A glutamate on one of the target's loops stood out at this site, with a leucine, a lysine and an asparagine from the starting binder gathered around it. The target was a maleylpyruvate isomerase family mycothiol-dependent enzyme from Actinomycetes, possibly just one domain of it, and its partner was a 78-residue minibinder. All structures and binding changes here were computed, not measured.

Target sequence: MTYVASARAVSDLVRRIAPDAWDGPGLGAWSVRDLVGHTSRSLVTVIEYFERPVEHEELADAADYYVAAAAMLAVADGSVDERGREAGRALGEDPAARFAELVDQAEAVAARTDPDLVVHTICGGMRAAAYLPTRTFELVVHGLDLSRATGLPLDLPPGAVEEAVTLAARVAARTGKAPDLLMALTGRESLAAGFSIL

Starting binder: MNKQERDFLIELVGKIPRNIVYQIKPLDVDEAIDWVKLVARLARKLMKDPDTTREQYERLRRYYEKLMRTIRELEGLQ

The two are predicted to dock like this:
Amino acid sequence: MTYVASARAVSDLVRRIAPDAWDGPGLGAWSVRDLVGHTSRSLVTVIEYFERPVEHEELADAADYYVAAAAMLAVADGSVDERGREAGRALGEDPAARFAELVDQAEAVAARTDPDLVVHTICGGMRAAAYLPTRTFELVVHGLDLSRATGLPLDLPPGAVEEAVTLAARVAARTGKAPDLLMALTGRESLAAGFSIL
Amino acid sequence: MNKQERDFLIELVGKIPRNIVYQIKPLDVDEAIDWVKLVARLARKLMKDPDTTREQYERLRRYYEKLMRTIRELEGLQ
């Protein structure tokens, strides 16, 4: 399961973060602690959502999730930065140990959950099997953010980056951004500053 | 927002209350209220989009009314 292997790879990096590096710069306004905290939400949401079955499937796949998430974020109250800081604090006094514990819990929940079970997510009801690729994407991207911030190697499982890039391309297609992406990927044009599928 | 995105989001806004009102287990009531308020804000944003058709606006208005009723029902449980 690429989700679990990706979570393990990030945890292996997090265990190697020096104690005095946790308060250093992570991503934007976030410290390393805040970034690890935010990344741990990809474990926490599997643990929580897979115990919240719902009747109706509203999202068919991971790309639907990201179209909905972008729209909901645009109207959300509160600061993304503050949510990251709160997530960092929630890791507690031994954040690397907490992260590893969350990986074990998420693995256990994922292993026992029917892949066709429809579960609650912040973006609507979707199958458990459709939700996991969204969490793999987050682990890959934020794992890379952590590797860059700390200088520590990230040893992602085979195919994890390919899965993440594939999902990004699907989101680009559904949001009208795929032509610009294709021109950049084939060397014809540069992407505009600030280009994002998210 | 392209046409495909708008169509998808309008459908989503209309479907979400079906899971909430009678399927809240095990959501905390406060969490459910916050979530429905978020969906209601999305409905209003879609209603204000200059490319939203008259027919889509009327659908969104009805969906928004259902979301507001759902919020009142959930607030009654607190």

The binder's first helix ran from target Arg174 and Thr175, past Val67, Ala68 and Ala71, to the loop carrying His56 and that glutamate, Glu58. The following loop and second helix covered target Arg52, His120, Ile122 and a largely hydrophobic patch around Met72 and Val75. Each round made swaps in the best design so far, the parent.

Introduced into the starting binder, F8L+R18T+L42W produced a large loss in predicted binding. Binder Phe8 had rested against target Leu59, Asp64, Val67 and Ala68, Arg18 had hydrogen-bonded to target His56, and Leu42 had touched target Ala71. The variant could not be placed reliably. Shrinking one hydrophobic side chain while enlarging another may have spoiled the fit, but no single swap could be blamed.

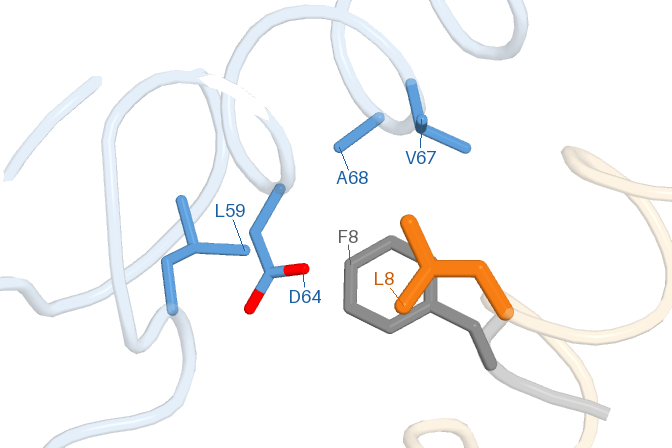
F8L overlaid on the parent's pose beside target Leu59, Asp64, Val67 and Ala68, with the old side chain gray, the new one orange and target residues blue. Throughout, dashed lines are the polar contacts of just the one model drawn; the description keeps to bonds found in a majority of the models.

K15N+Q23M+L42A gave a modelled affinity that was badly compromised, with no dependable binding pose. In the parent, Lys15 lay against target Glu58, Leu42 met target Ala71, and Gln23 had no consistent partner. The swaps removed a positive charge beside an acid and most of a hydrophobic side chain, either of which could have mattered.

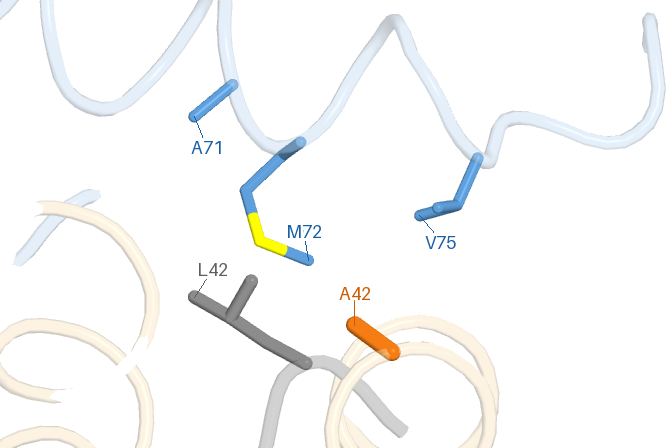
L42A, with target Ala71, Met72 and Val75.

Checked computationally, E5T+K45H+D51G looked like an upgrade and became the parent. Where binder Glu5 had leaned on target Thr175, Thr5 hydrogen-bonded to the backbone of target Arg174. His45 kept the lysine's contact with target Val75, and position 51 stayed off the interface. Binder Gln4 and Leu9 picked up target Arg174 and Ala68 respectively, although Phe8 lost some packing. A short polar side chain may have suited the exposed backbone, but E5T was not tested alone.

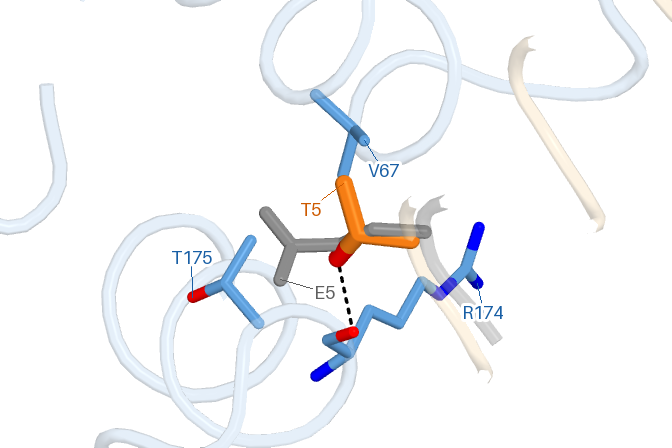
E5T, with target Val67, Arg174 and Thr175.

Next came I16L+D28S, which tended to worsen predicted binding. Leu16 touched target Glu58 as isoleucine had, and position 28 had no steady contact either way. Nearby, binder Lys15 lost target Glu58 and Tyr22 lost target Glu55, while Asn19 rearranged its contacts. That suggested a less favorable seating along the loop, of uncertain origin.

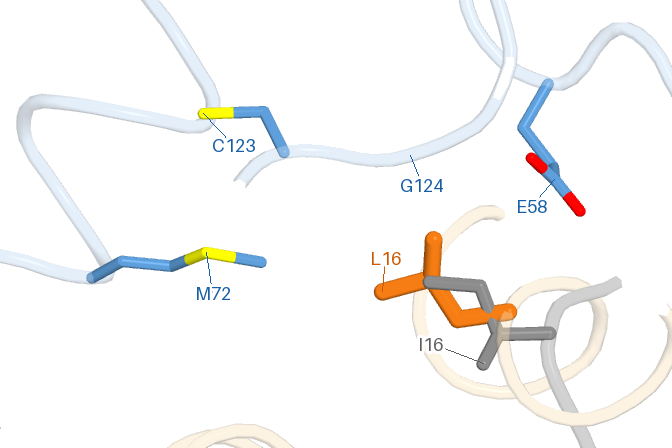
I16L, with target Glu58, Met72, Cys123 and Gly124.

Introduced into the parent, T5N+Q23E+W35F produced a loss in computed binding. Asn5 preserved the bond to the target Arg174 backbone. Binder Gln23, by now hydrogen-bonded to target Glu58 and His120, became a glutamate that lacked those bonds and sat near the like charge of target Glu55. Phe35 still covered target His120 and Ile122 but, lacking tryptophan's ring NH, lost the bond to the Ile122 backbone. Both changes were plausible costs.

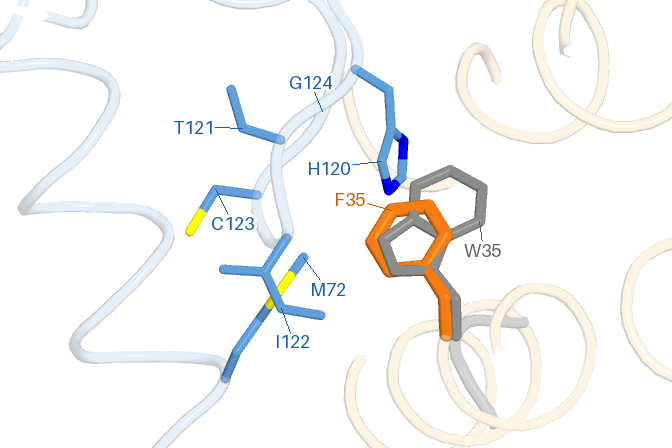
W35F, with target Met72 and His120 through Gly124.

With T5E+K15R+W35F, the expected affinity was compromised. Glu5 returned to target Thr175 and gave up the bond to Arg174, while Phe35 again could not bond to target Ile122. Arg15 gained a hydrogen bond to the backbone of target Glu58, but any benefit apparently fell short of the losses.

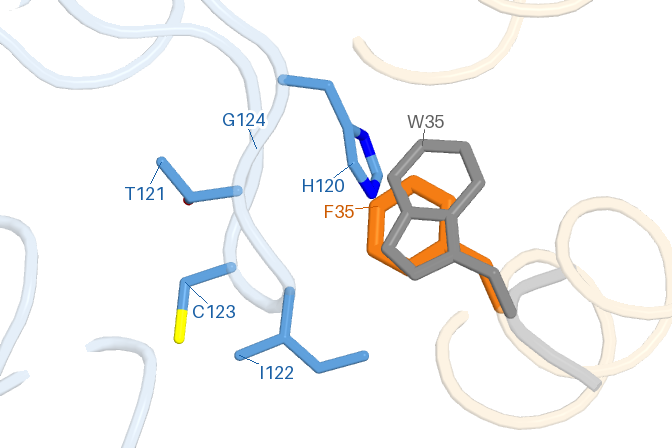
W35F, with target His120 through Gly124.

In the predictions, N2S+P17A looked like a major upgrade, and it was carried forward. The direct contacts did not explain why: binder Asn2 had touched and hydrogen-bonded to target Thr175, whereas Ser2 had no steady partner, nor did either residue at position 17. Elsewhere, binder Phe8 regained target Leu59, and Lys15 and Asn19 formed hydrogen bonds with target Glu58, as bonds to target His56 and His120 were lost. Proline interrupts a helix's backbone hydrogen bonding, so alanine may have helped the first helix settle, though the swaps were never separated.

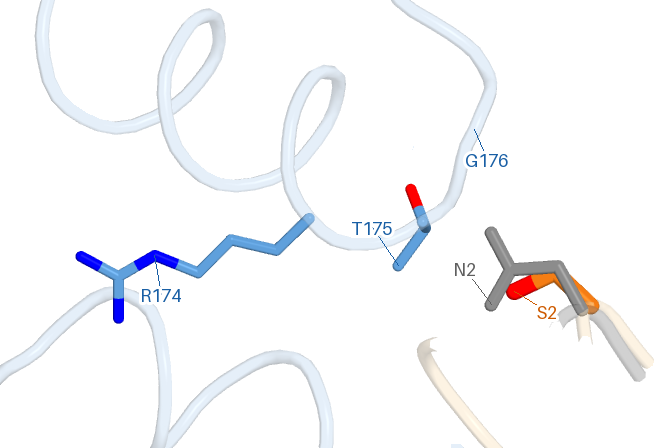
N2S, with target Arg174, Thr175 and Gly176.

The following round tried N19D+R44E, which tended to leave modelled binding alone, so the parent stayed. Asp19 remained against target His56 but lost asparagine's hydrogen bond to target Glu58, as expected when an amide donor becomes a carboxylate. Position 44 made no steady contact. That bond seemed dispensable in this setting.

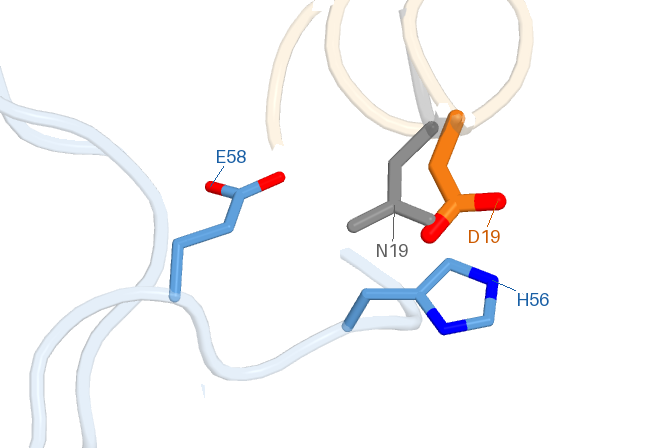
N19D, with target His56 and Glu58.

Placed in the parent, S2A+Q23F+P26V produced a drop in predicted binding. Binder Gln23 had hydrogen-bonded to target Glu58 and the backbones of Glu55 and His56. Phe23 reached target His120, Gly124 and Gly125, but its ring could make none of those bonds. Val26 kept proline's contact with target Arg52 and lost Val54, while Ala2 only grazed target Thr175. Extra packing was probably a poor trade for the glutamine's polar network.

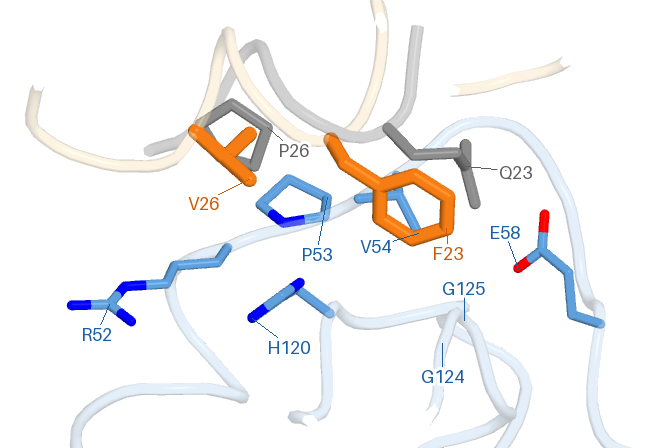
Q23F+P26V, with target Arg52, Pro53, Val54, Glu58, His120, Gly124 and Gly125.

I16L+E65R gave a computed affinity that was conserved, and it was not adopted. Leu16 sat against target Glu58 just as its isomer had, and position 65, on the binder's third helix, stayed out of contact. Leucine thus looked tolerable here, so the earlier loss with I16L+D28S may have reflected D28S or the different parent.

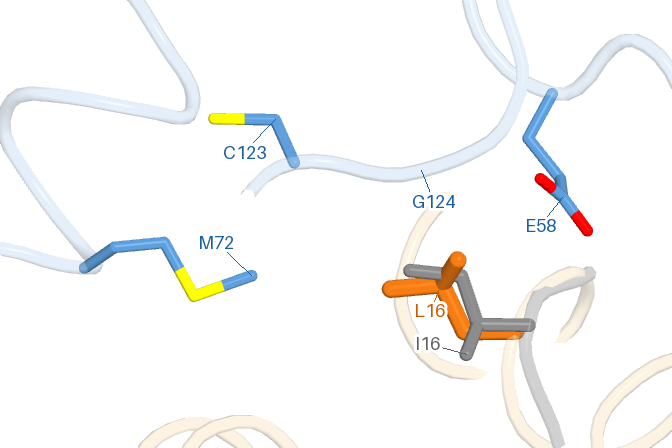
I16L, with target Glu58, Met72, Cys123 and Gly124.

Once modelled, K15Q+I16L+H45F looked like a wash, leaving the parent in place. Gln15 and Leu16 both touched target Glu58, although the lysine's backbone hydrogen bond disappeared. Phe45 lay on target Val75, as histidine and lysine had before it, which suggested that this contact accepted quite varied chemistry.

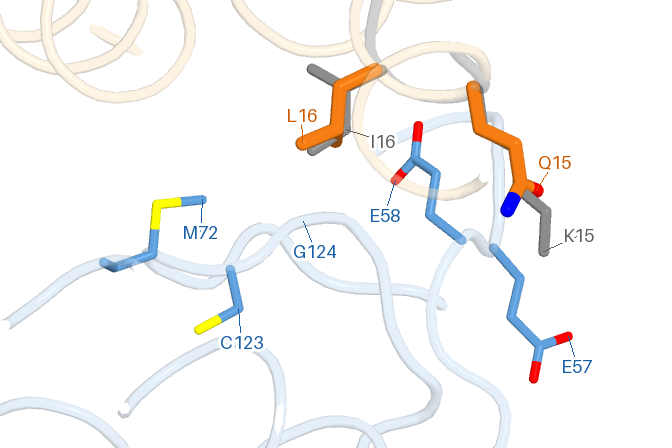
K15Q+I16L, with target Glu57, Glu58, Met72, Cys123 and Gly124.

Then came L27S+W35L+L42W, which sharply worsened predicted binding. Ser27 gave up leucine's contacts with target Arg52 and His120. Leu35 only brushed target His120 and Ile122 and made no backbone bond. Trp42 added target Ala68 to the Ala71 and Met72 contacts, but binder Leu9 lost Ala68, perhaps crowded out. The set appeared to strip packing from one patch while overfilling another.

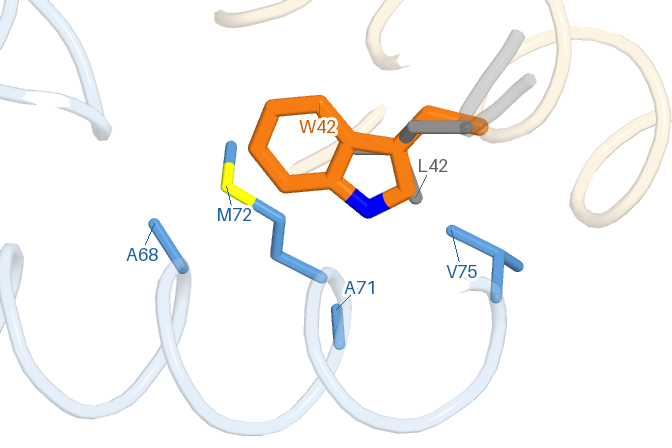
L42W, with target Ala68, Ala71, Met72 and Val75.

Introduced into the parent, L38K+L42K produced a large loss in expected binding, and no trustworthy pose emerged. Binder Leu38 had nestled among target Met72, Val75, Ala76 and Ile122, with Leu42 alongside on target Ala71 and Met72. These nonpolar side chains offered nothing to offset a charge, so the cost of burying lysines was the likely explanation.

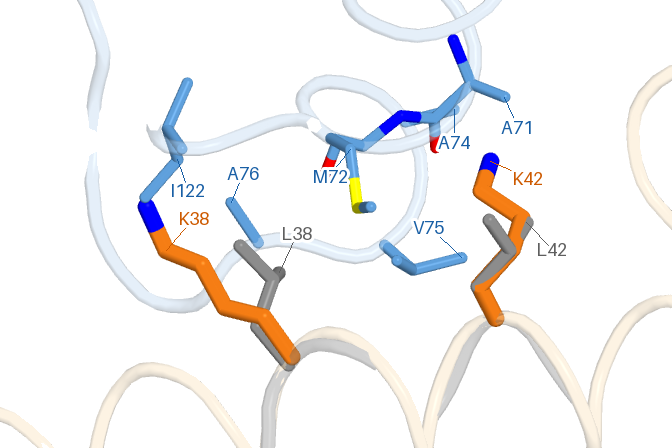
L38K+L42K overlaid on the parent's pose, with target Ala71, Met72, Ala74, Val75, Ala76 and Ile122.

P26I+L27S left the predicted affinity reduced. In the binder's loop, Pro26 had contacted target Arg52 and Val54, and Leu27 had contacted target Arg52 and His120. Neither replacement held a steady contact. Since isoleucine is amply hydrophobic, proline's shape may have mattered along with leucine's nonpolar surface.

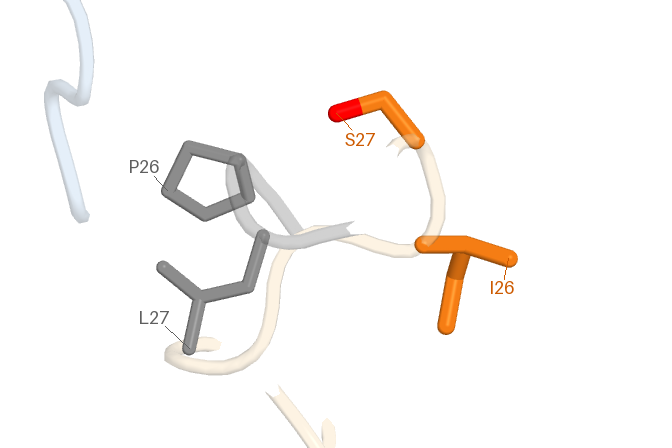
P26I+L27S, with the parent overlaid on the variant's pose and no target residue near enough to draw.

Checked computationally, N19L+P26E+W35Y looked like a severe downgrade. Leu19 stayed on target His56 without bonding to Glu58. Glu26 touched target Arg52 but formed no salt bridge and lost Val54. Tyr35 covered target His120 and Ile122, yet its hydroxyl did not replace tryptophan's backbone bond. Because losing the Asn19 bond had been tolerated earlier, positions 26 and 35 seemed the likelier causes.

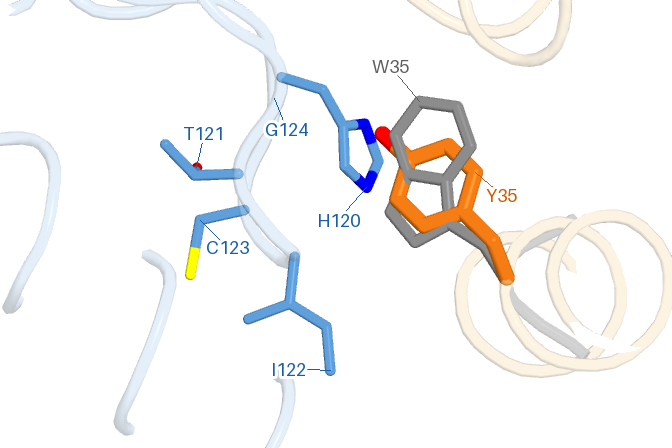
W35Y, with target His120 through Gly124.

The best design overall came from the seventh round and carried N2S+E5T+P17A+K45H+D51G. Its predicted binding was far better than the starting binder's, and its interface was modelled with confidence.

Final binder: MSKQTRDFLIELVGKIARNIVYQIKPLDVDEAIDWVKLVARLARHLMKDPGTTREQYERLRRYYEKLMRTIRELEGLQ

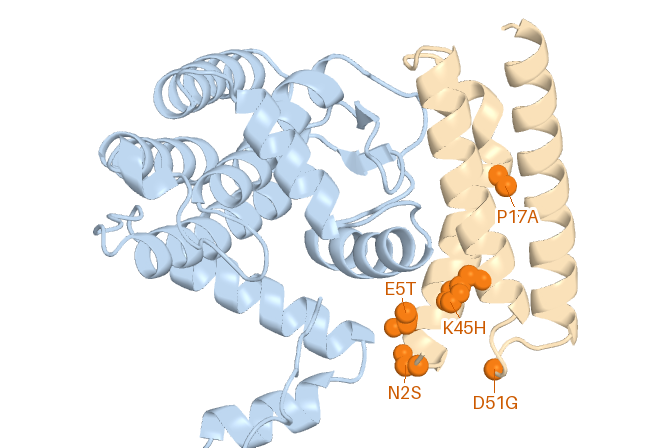
The whole final complex, with the target pale blue, the binder pale orange and side chains that differ from the start as orange spheres.

The predictions favored a binder that laid hydrophobic side chains along the target's helical face: Phe8 and Leu9 around target Val67 and Ala68, and Leu38 and Leu42 over the stretch from Ala71 to Ala76. At the target's loops they favored specific hydrogen bonds, from binder Trp35 to the Ile122 backbone and from binder Gln23 to Glu55, His56 and Glu58, with binder Pro26 and Leu27 packed against target Arg52. Salt bridges from binder Glu31 to target Arg52 and binder Arg41 to target Asp77 were present at the start and finish, though never tested. The gains came with sets containing Thr5 and Ala17, while positions 15, 16, 19 and 45 showed some latitude.

Most swaps traveled in company, so the cautions remained inferences. The predictions disfavored sets that put charge at binder positions 38 and 42, made 42 much larger or smaller, replaced Trp35 even with another aromatic, exchanged Gln23 for an acid or a hydrophobe, or disturbed Pro26 and Leu27.